Biochemist: The target is UPF0235 protein D6682_06040 from unclassified Zetaproteobacteria: MIPEGVCDCGSDGLYLRVHAQPGARNPGVRGLHGNAVKVAVREAAEGGKANRAVAQVVAEGLGVTVRDVTVRSGRTARAKRLFIAGDAQLLRRRLLDWLGLREG

The starting antibody Fv, numbered sequentially along each chain, is: VH: EVQLQQSGPGLVKPSQTLSLTCAISGDSISVGNYPFNWIRQSPSRGLEWLGRTSVIAGGNNDYAVSVKSRITINPDTSKNQFSLQLNSVTPEDTAVYYCARPKFVRDSSGRVSLKMVWGQGTMVTVSS VL: QAVVTQPASVSGSPGQSITISCTGTSSDVRSYNFVSWYQQHPGKAPKLIIYEASNRPSGISYRFSGSKSGNTASLTISGLQAEDEANYYCSSYDSTLSFGGGTKVTVL

Structural biologist: All structures and binding outcomes here are computed, and none has been tested experimentally.

Biochemist: What does heavy N60D+N61Y do in CDR-H2?

Structural biologist: The starting design, our reference, has no reliable docking position, so neither asparagine has known contacts. Predicted binding is reduced. The candidate also lacks a dependable pose, leaving the drop unexplained.

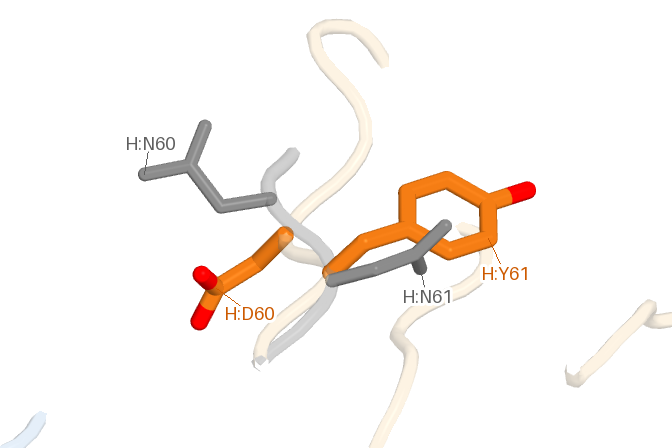
Heavy N60D+N61Y, with old side chains gray, new ones orange and no target residue (blue in these close-ups) near enough to draw. Only one of the repeated predictions is pictured each time, with dashes for its possible hydrogen bonds; the discussion ignores those that don't recur across predictions.

Biochemist: And heavy P35L+S54Q, in CDR-H1 and CDR-H2?

Structural biologist: Again the original contacts are unknown. The pair reduces predicted binding, and without a trustworthy complex I cannot say why.

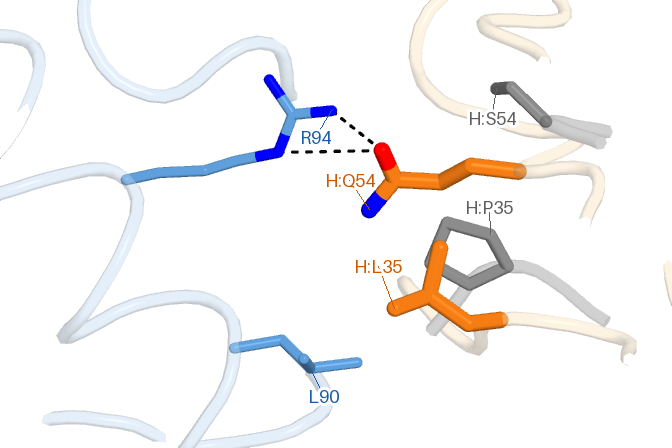
Heavy P35L+S54Q with target Leu90 and Arg94, the reference overlaid on the candidate's pose.

Biochemist: What about heavy R106Y+V112P in CDR-H3?

Structural biologist: Neither Arg106 nor Val112 has an assignable partner. Predicted binding is improved, and this becomes the reference. A credible pose appears: heavy Tyr106 hydrogen-bonds to the backbone of target Ala59 and Val64, while heavy Pro112 rests against target Gly63 and Val64. Proline may stiffen the loop and tyrosine may suit this exposed helix end, though their contributions cannot be separated.

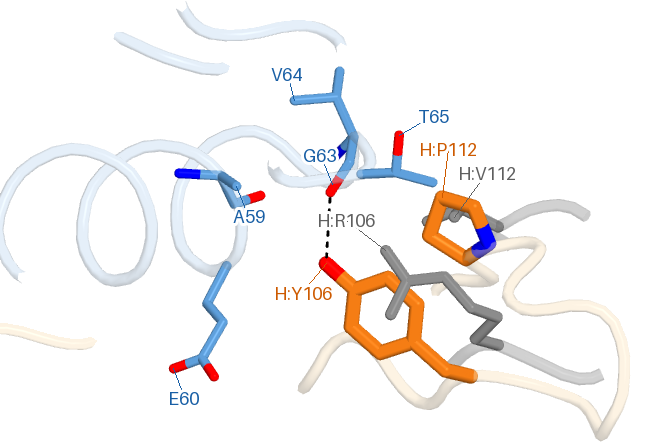
Heavy R106Y+V112P beside target Ala59, Glu60, Gly63, Val64 and Thr65.

Biochemist: How does heavy V31S+light S95D fare?

Structural biologist: Heavy Val31 in CDR-H1 grazes target Asn26 through Arg30, and light Ser95 in CDR-L3 brushes target Asp97. Predicted binding is greatly reduced, and the pose becomes uncertain. The new aspartate could repel target Asp97, or losing valine could loosen CDR-H1.

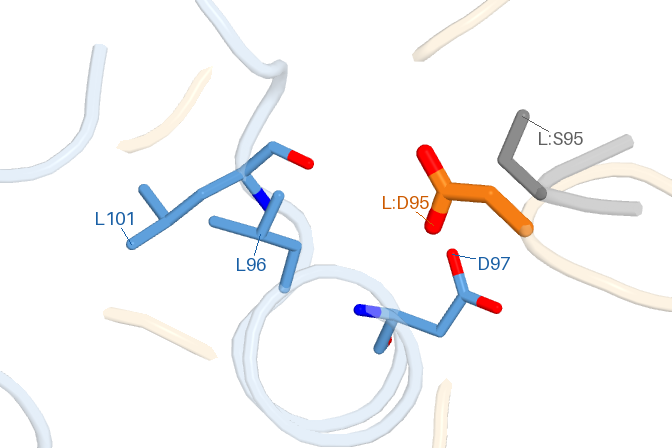
Light S95D on the reference pose, near target Leu96, Asp97 and Leu101.

Biochemist: Take heavy G59N+F104E.

Structural biologist: Gly59 in CDR-H2 skims target Leu99 through Leu101, while Phe104 in CDR-H3 packs against target Leu62, Gly63 and Arg94. Predicted binding is sharply reduced, with no convincing pose left. Glutamate may be a poor substitute for the ring despite the nearby arginine, but the glycine mutation could matter too.

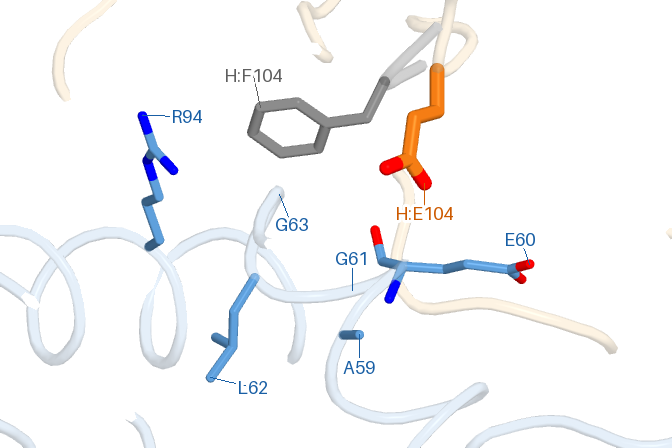
Heavy F104E on the reference pose, near target Ala59 through Gly63 and Arg94.

Biochemist: What happens with heavy I56K alone?

Structural biologist: Ile56 in CDR-H2 lies against target Gly31 and Leu99. Lysine there greatly reduces predicted binding, and the docking becomes unreliable. It probably sacrifices hydrophobic packing while bringing positive charge toward target Arg30 and Lys38.

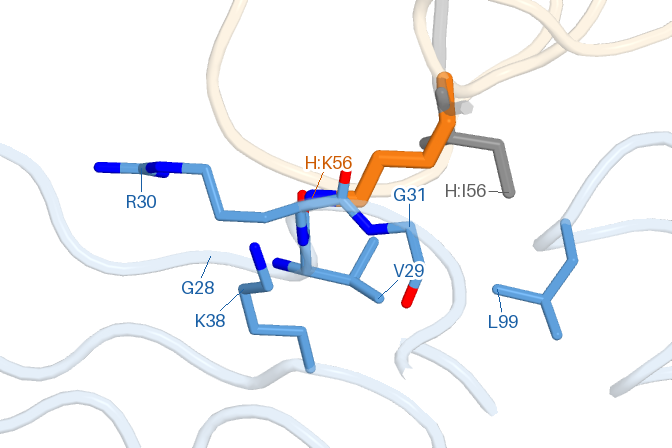
Heavy I56K on the reference pose, near target Gly28 through Gly31, Lys38 and Leu99.

Biochemist: And light L97Y?

Structural biologist: Leu97 in CDR-L3 has no consistent contact with the target. Predicted binding is greatly improved, so this is the new reference, carrying heavy R106Y+V112P along.

The tyrosine makes no lasting target contact either. Elsewhere, heavy Arg52 gains a hydrogen bond to the backbone of target Leu101, heavy Asp62 packs against target Arg102, and heavy Tyr106 switches a backbone partner from target Ala59 to Glu60. The effect looks indirect: the ring may settle the heavy chain's loops from where the two chains meet.

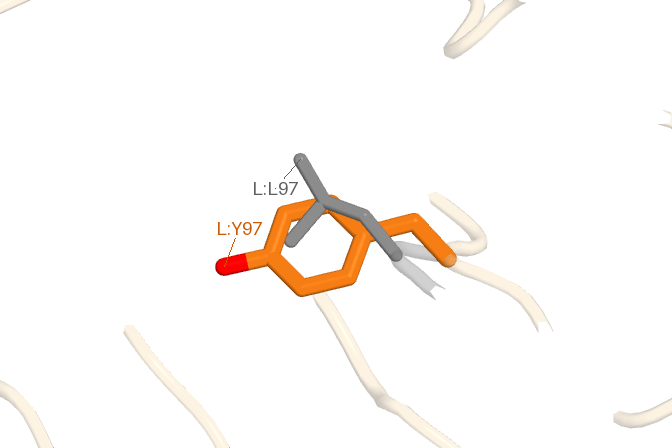
Light L97Y, the previous reference overlaid on the candidate's pose, with no target residue near enough to draw.

Biochemist: Next is heavy A57W+light Y51K.

Structural biologist: Heavy Ala57 in CDR-H2 forms backbone-to-backbone hydrogen bonds with target Arg30 and Leu32. Light Tyr51, a framework residue, just reaches target Arg94. Predicted binding is greatly reduced, and no pose is dependable. Tryptophan might crowd the backbone pairing, and lysine might repel the arginine.

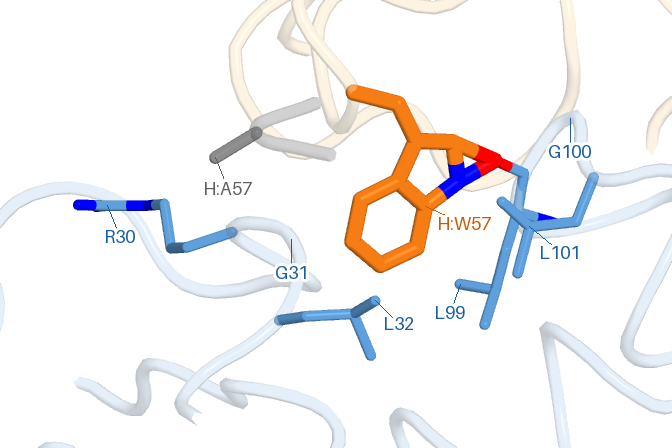
Heavy A57W near target Arg30 through Leu32 and Leu99 through Leu101.

Biochemist: What of heavy Y34I+F104Q?

Structural biologist: Tyr34 in CDR-H1 hydrogen-bonds to the backbone of target Gly61 and packs against that residue, Asp97 and Trp98. Heavy Phe104 now sits on target Gly63 and Arg94. The result is a large reduction in predicted binding, with uncertain docking. Two packing rings disappear together, and either loss could be responsible.

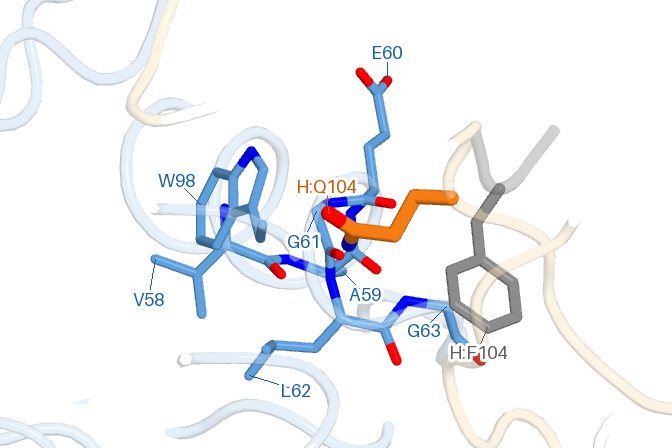
Heavy F104Q on the reference pose, near target Val58 through Gly63 and Trp98.

Biochemist: How about light N33K+Y51F?

Structural biologist: Asn33 in CDR-L1 brushes target Leu90, and light Tyr51 grazes target Arg94. Predicted binding is essentially unchanged, so the reference stays. The lysine forms a salt bridge with target Asp87 and packs against Leu90, while phenylalanine keeps the faint arginine contact. An exposed salt bridge may barely repay the cost of displacing water, and the tyrosine hydroxyl seems dispensable, unless the two effects cancel.

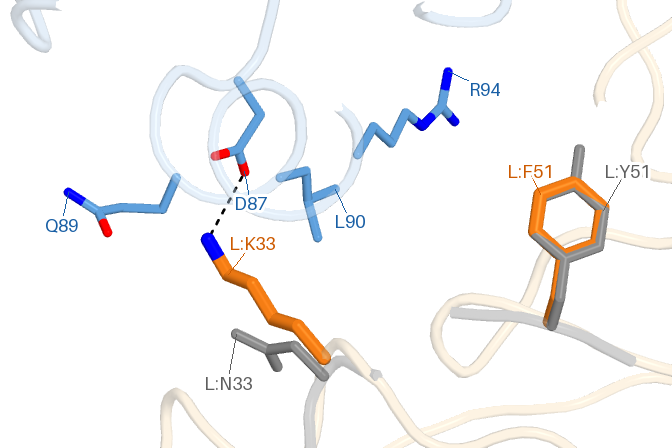
Light N33K+Y51F with target Asp87, Gln89, Leu90 and Arg94.

Biochemist: And heavy Y34S by itself?

Structural biologist: That is the tyrosine contacting target Gly61, Asp97 and Trp98. Predicted binding remains about the same, and the reference keeps tyrosine. Serine only grazes target Trp98, so the ring's contacts apparently add little. That casts suspicion on F104Q in the earlier pair, although branched isoleucine might fit worse than serine.

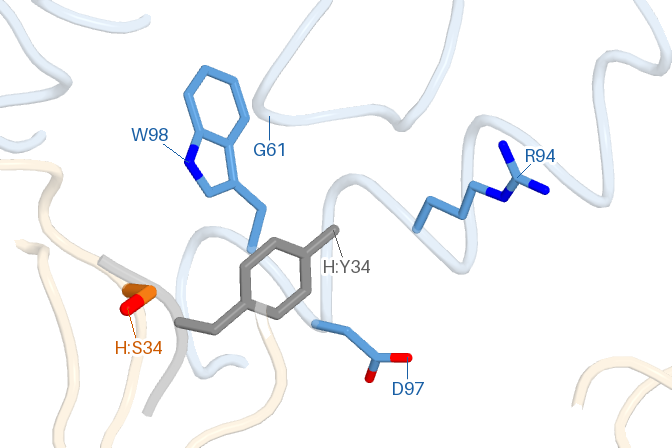
Heavy Y34S with target Gly61, Arg94, Asp97 and Trp98.

Biochemist: What does heavy S54L+A57V give?

Structural biologist: In CDR-H2, Ser54 lightly touches target Leu99 and Gly100, and Ala57 pairs with the backbone of target Arg30 and Leu32. Predicted binding is steeply reduced, and confidence in the pose is lost. Added bulk at either site may hold the loop off the target strand.

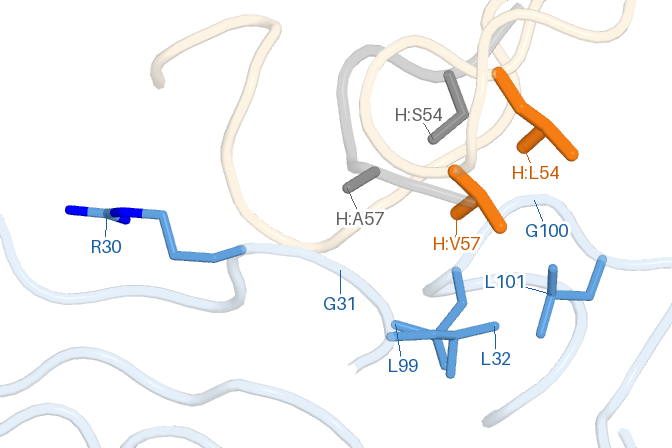
Heavy S54L+A57V on the reference pose, near target Arg30 through Leu32 and Leu99 through Leu101.

Biochemist: Consider light Y51R.

Structural biologist: The tyrosine has only its slight contact with target Arg94. With arginine, predicted binding is greatly reduced. Two positive charges now sit close together, and their repulsion is the likely cause. A new backbone hydrogen bond from light Tyr93 to target Arg93 does not compensate.

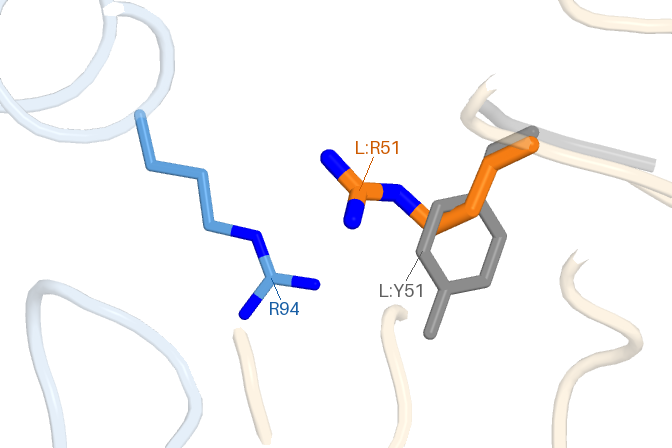
Light Y51R beside target Arg94.

Biochemist: And heavy G58L+P112L?

Structural biologist: Gly58 in CDR-H2 skims target Leu101, and heavy Pro112 packs against target Gly63 and Val64. Together the mutations greatly reduce predicted binding and leave no reliable pose. Glycine permits unusual backbone angles and proline restricts them, so leucine could distort either loop.

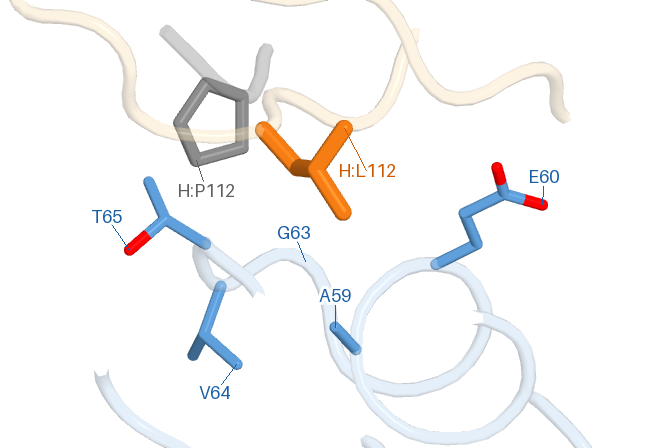
Heavy P112L near target Ala59, Glu60 and Gly63 through Thr65.

Biochemist: What about heavy N33I+R52H?

Structural biologist: Asn33 in CDR-H1 brushes target Trp98. Arg52 in CDR-H2 forms a salt bridge with target Asp97 and hydrogen-bonds to the Leu101 backbone. Predicted binding is much reduced, and the pose becomes doubtful. Histidine, shorter and mostly neutral, probably cannot replace those bonds, though isoleucine may contribute.

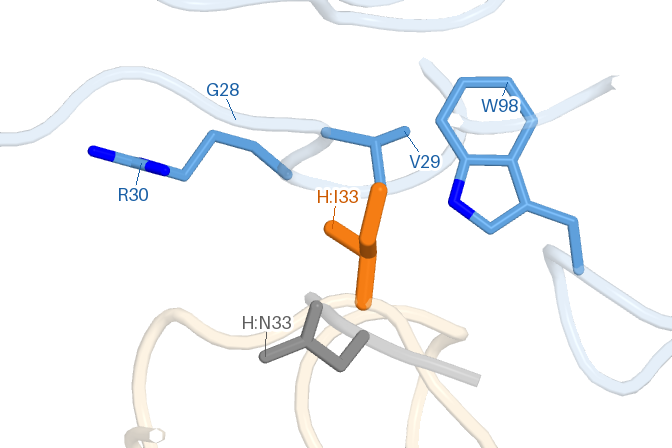
Heavy N33I on the reference pose, near target Gly28 through Arg30 and Trp98.

Biochemist: And light Y51N?

Structural biologist: Here too the tyrosine starts in glancing contact with target Arg94. Predicted binding is reduced, though less than with arginine. Asparagine has no stable target contact. Heavy Asn60 gains packing against target Arg102, but heavy Arg52 loses its bond to target Leu101. Since phenylalanine was tolerated alongside light N33K, a ring here may help support the interface.

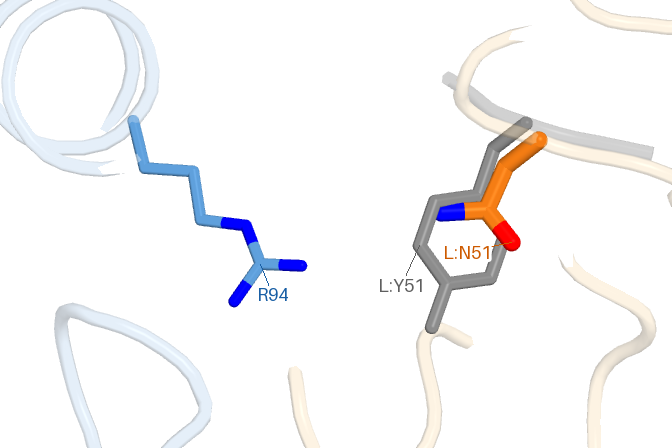
Light Y51N beside target Arg94.

Biochemist: Which design is best overall?

Structural biologist: The one with heavy R106Y+V112P and light L97Y. Its predicted binding is greatly improved over the start, and its modelled interface is confident. Its sequence is: VH: EVQLQQSGPGLVKPSQTLSLTCAISGDSISVGNYPFNWIRQSPSRGLEWLGRTSVIAGGNNDYAVSVKSRITINPDTSKNQFSLQLNSVTPEDTAVYYCARPKFVYDSSGRPSLKMVWGQGTMVTVSS VL: QAVVTQPASVSGSPGQSITISCTGTSSDVRSYNFVSWYQQHPGKAPKLIIYEASNRPSGISYRFSGSKSGNTASLTISGLQAEDEANYYCSSYDSTYSFGGGTKVTVL

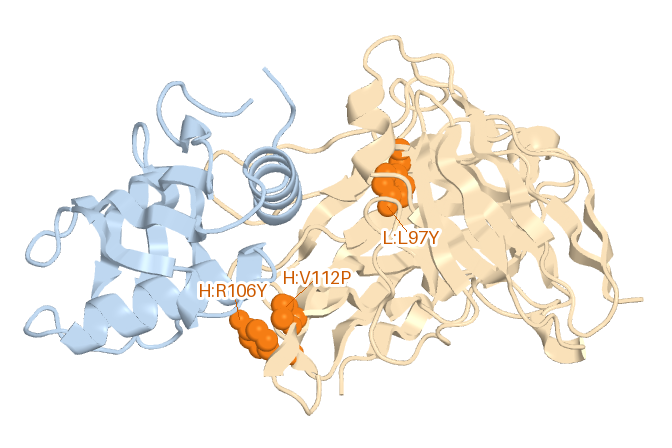
The final complex, target pale blue and antibody pale orange, with mutated side chains as orange spheres.

Biochemist: So what does this target want?

Structural biologist: At the target helix end around Glu60 to Val64, the predictions favor heavy Tyr106 for backbone hydrogen bonds, with Pro112 and aromatic Phe104 packing alongside. At the target strand from Arg30 to Leu32, they favor hydrophobic heavy Ile56 and, probably, small residues at and around heavy Ala57.

The final model also pairs opposite charges: heavy Arg52 with target Asp97, heavy Asp62 with target Arg102, and light Glu52 with target Arg94. Light Phe34 and Tyr93 pack against target Arg93. Rings are favored at light 51 and 97 despite little or no direct contact, whereas heavy 34 tolerates serine.

Avoid lysine at heavy 56 and positive charge at light 51. On the weaker evidence of paired mutations, also avoid bulkier CDR-H2 residues, polar replacements for heavy Phe104 and loss of heavy Arg52 or Pro112.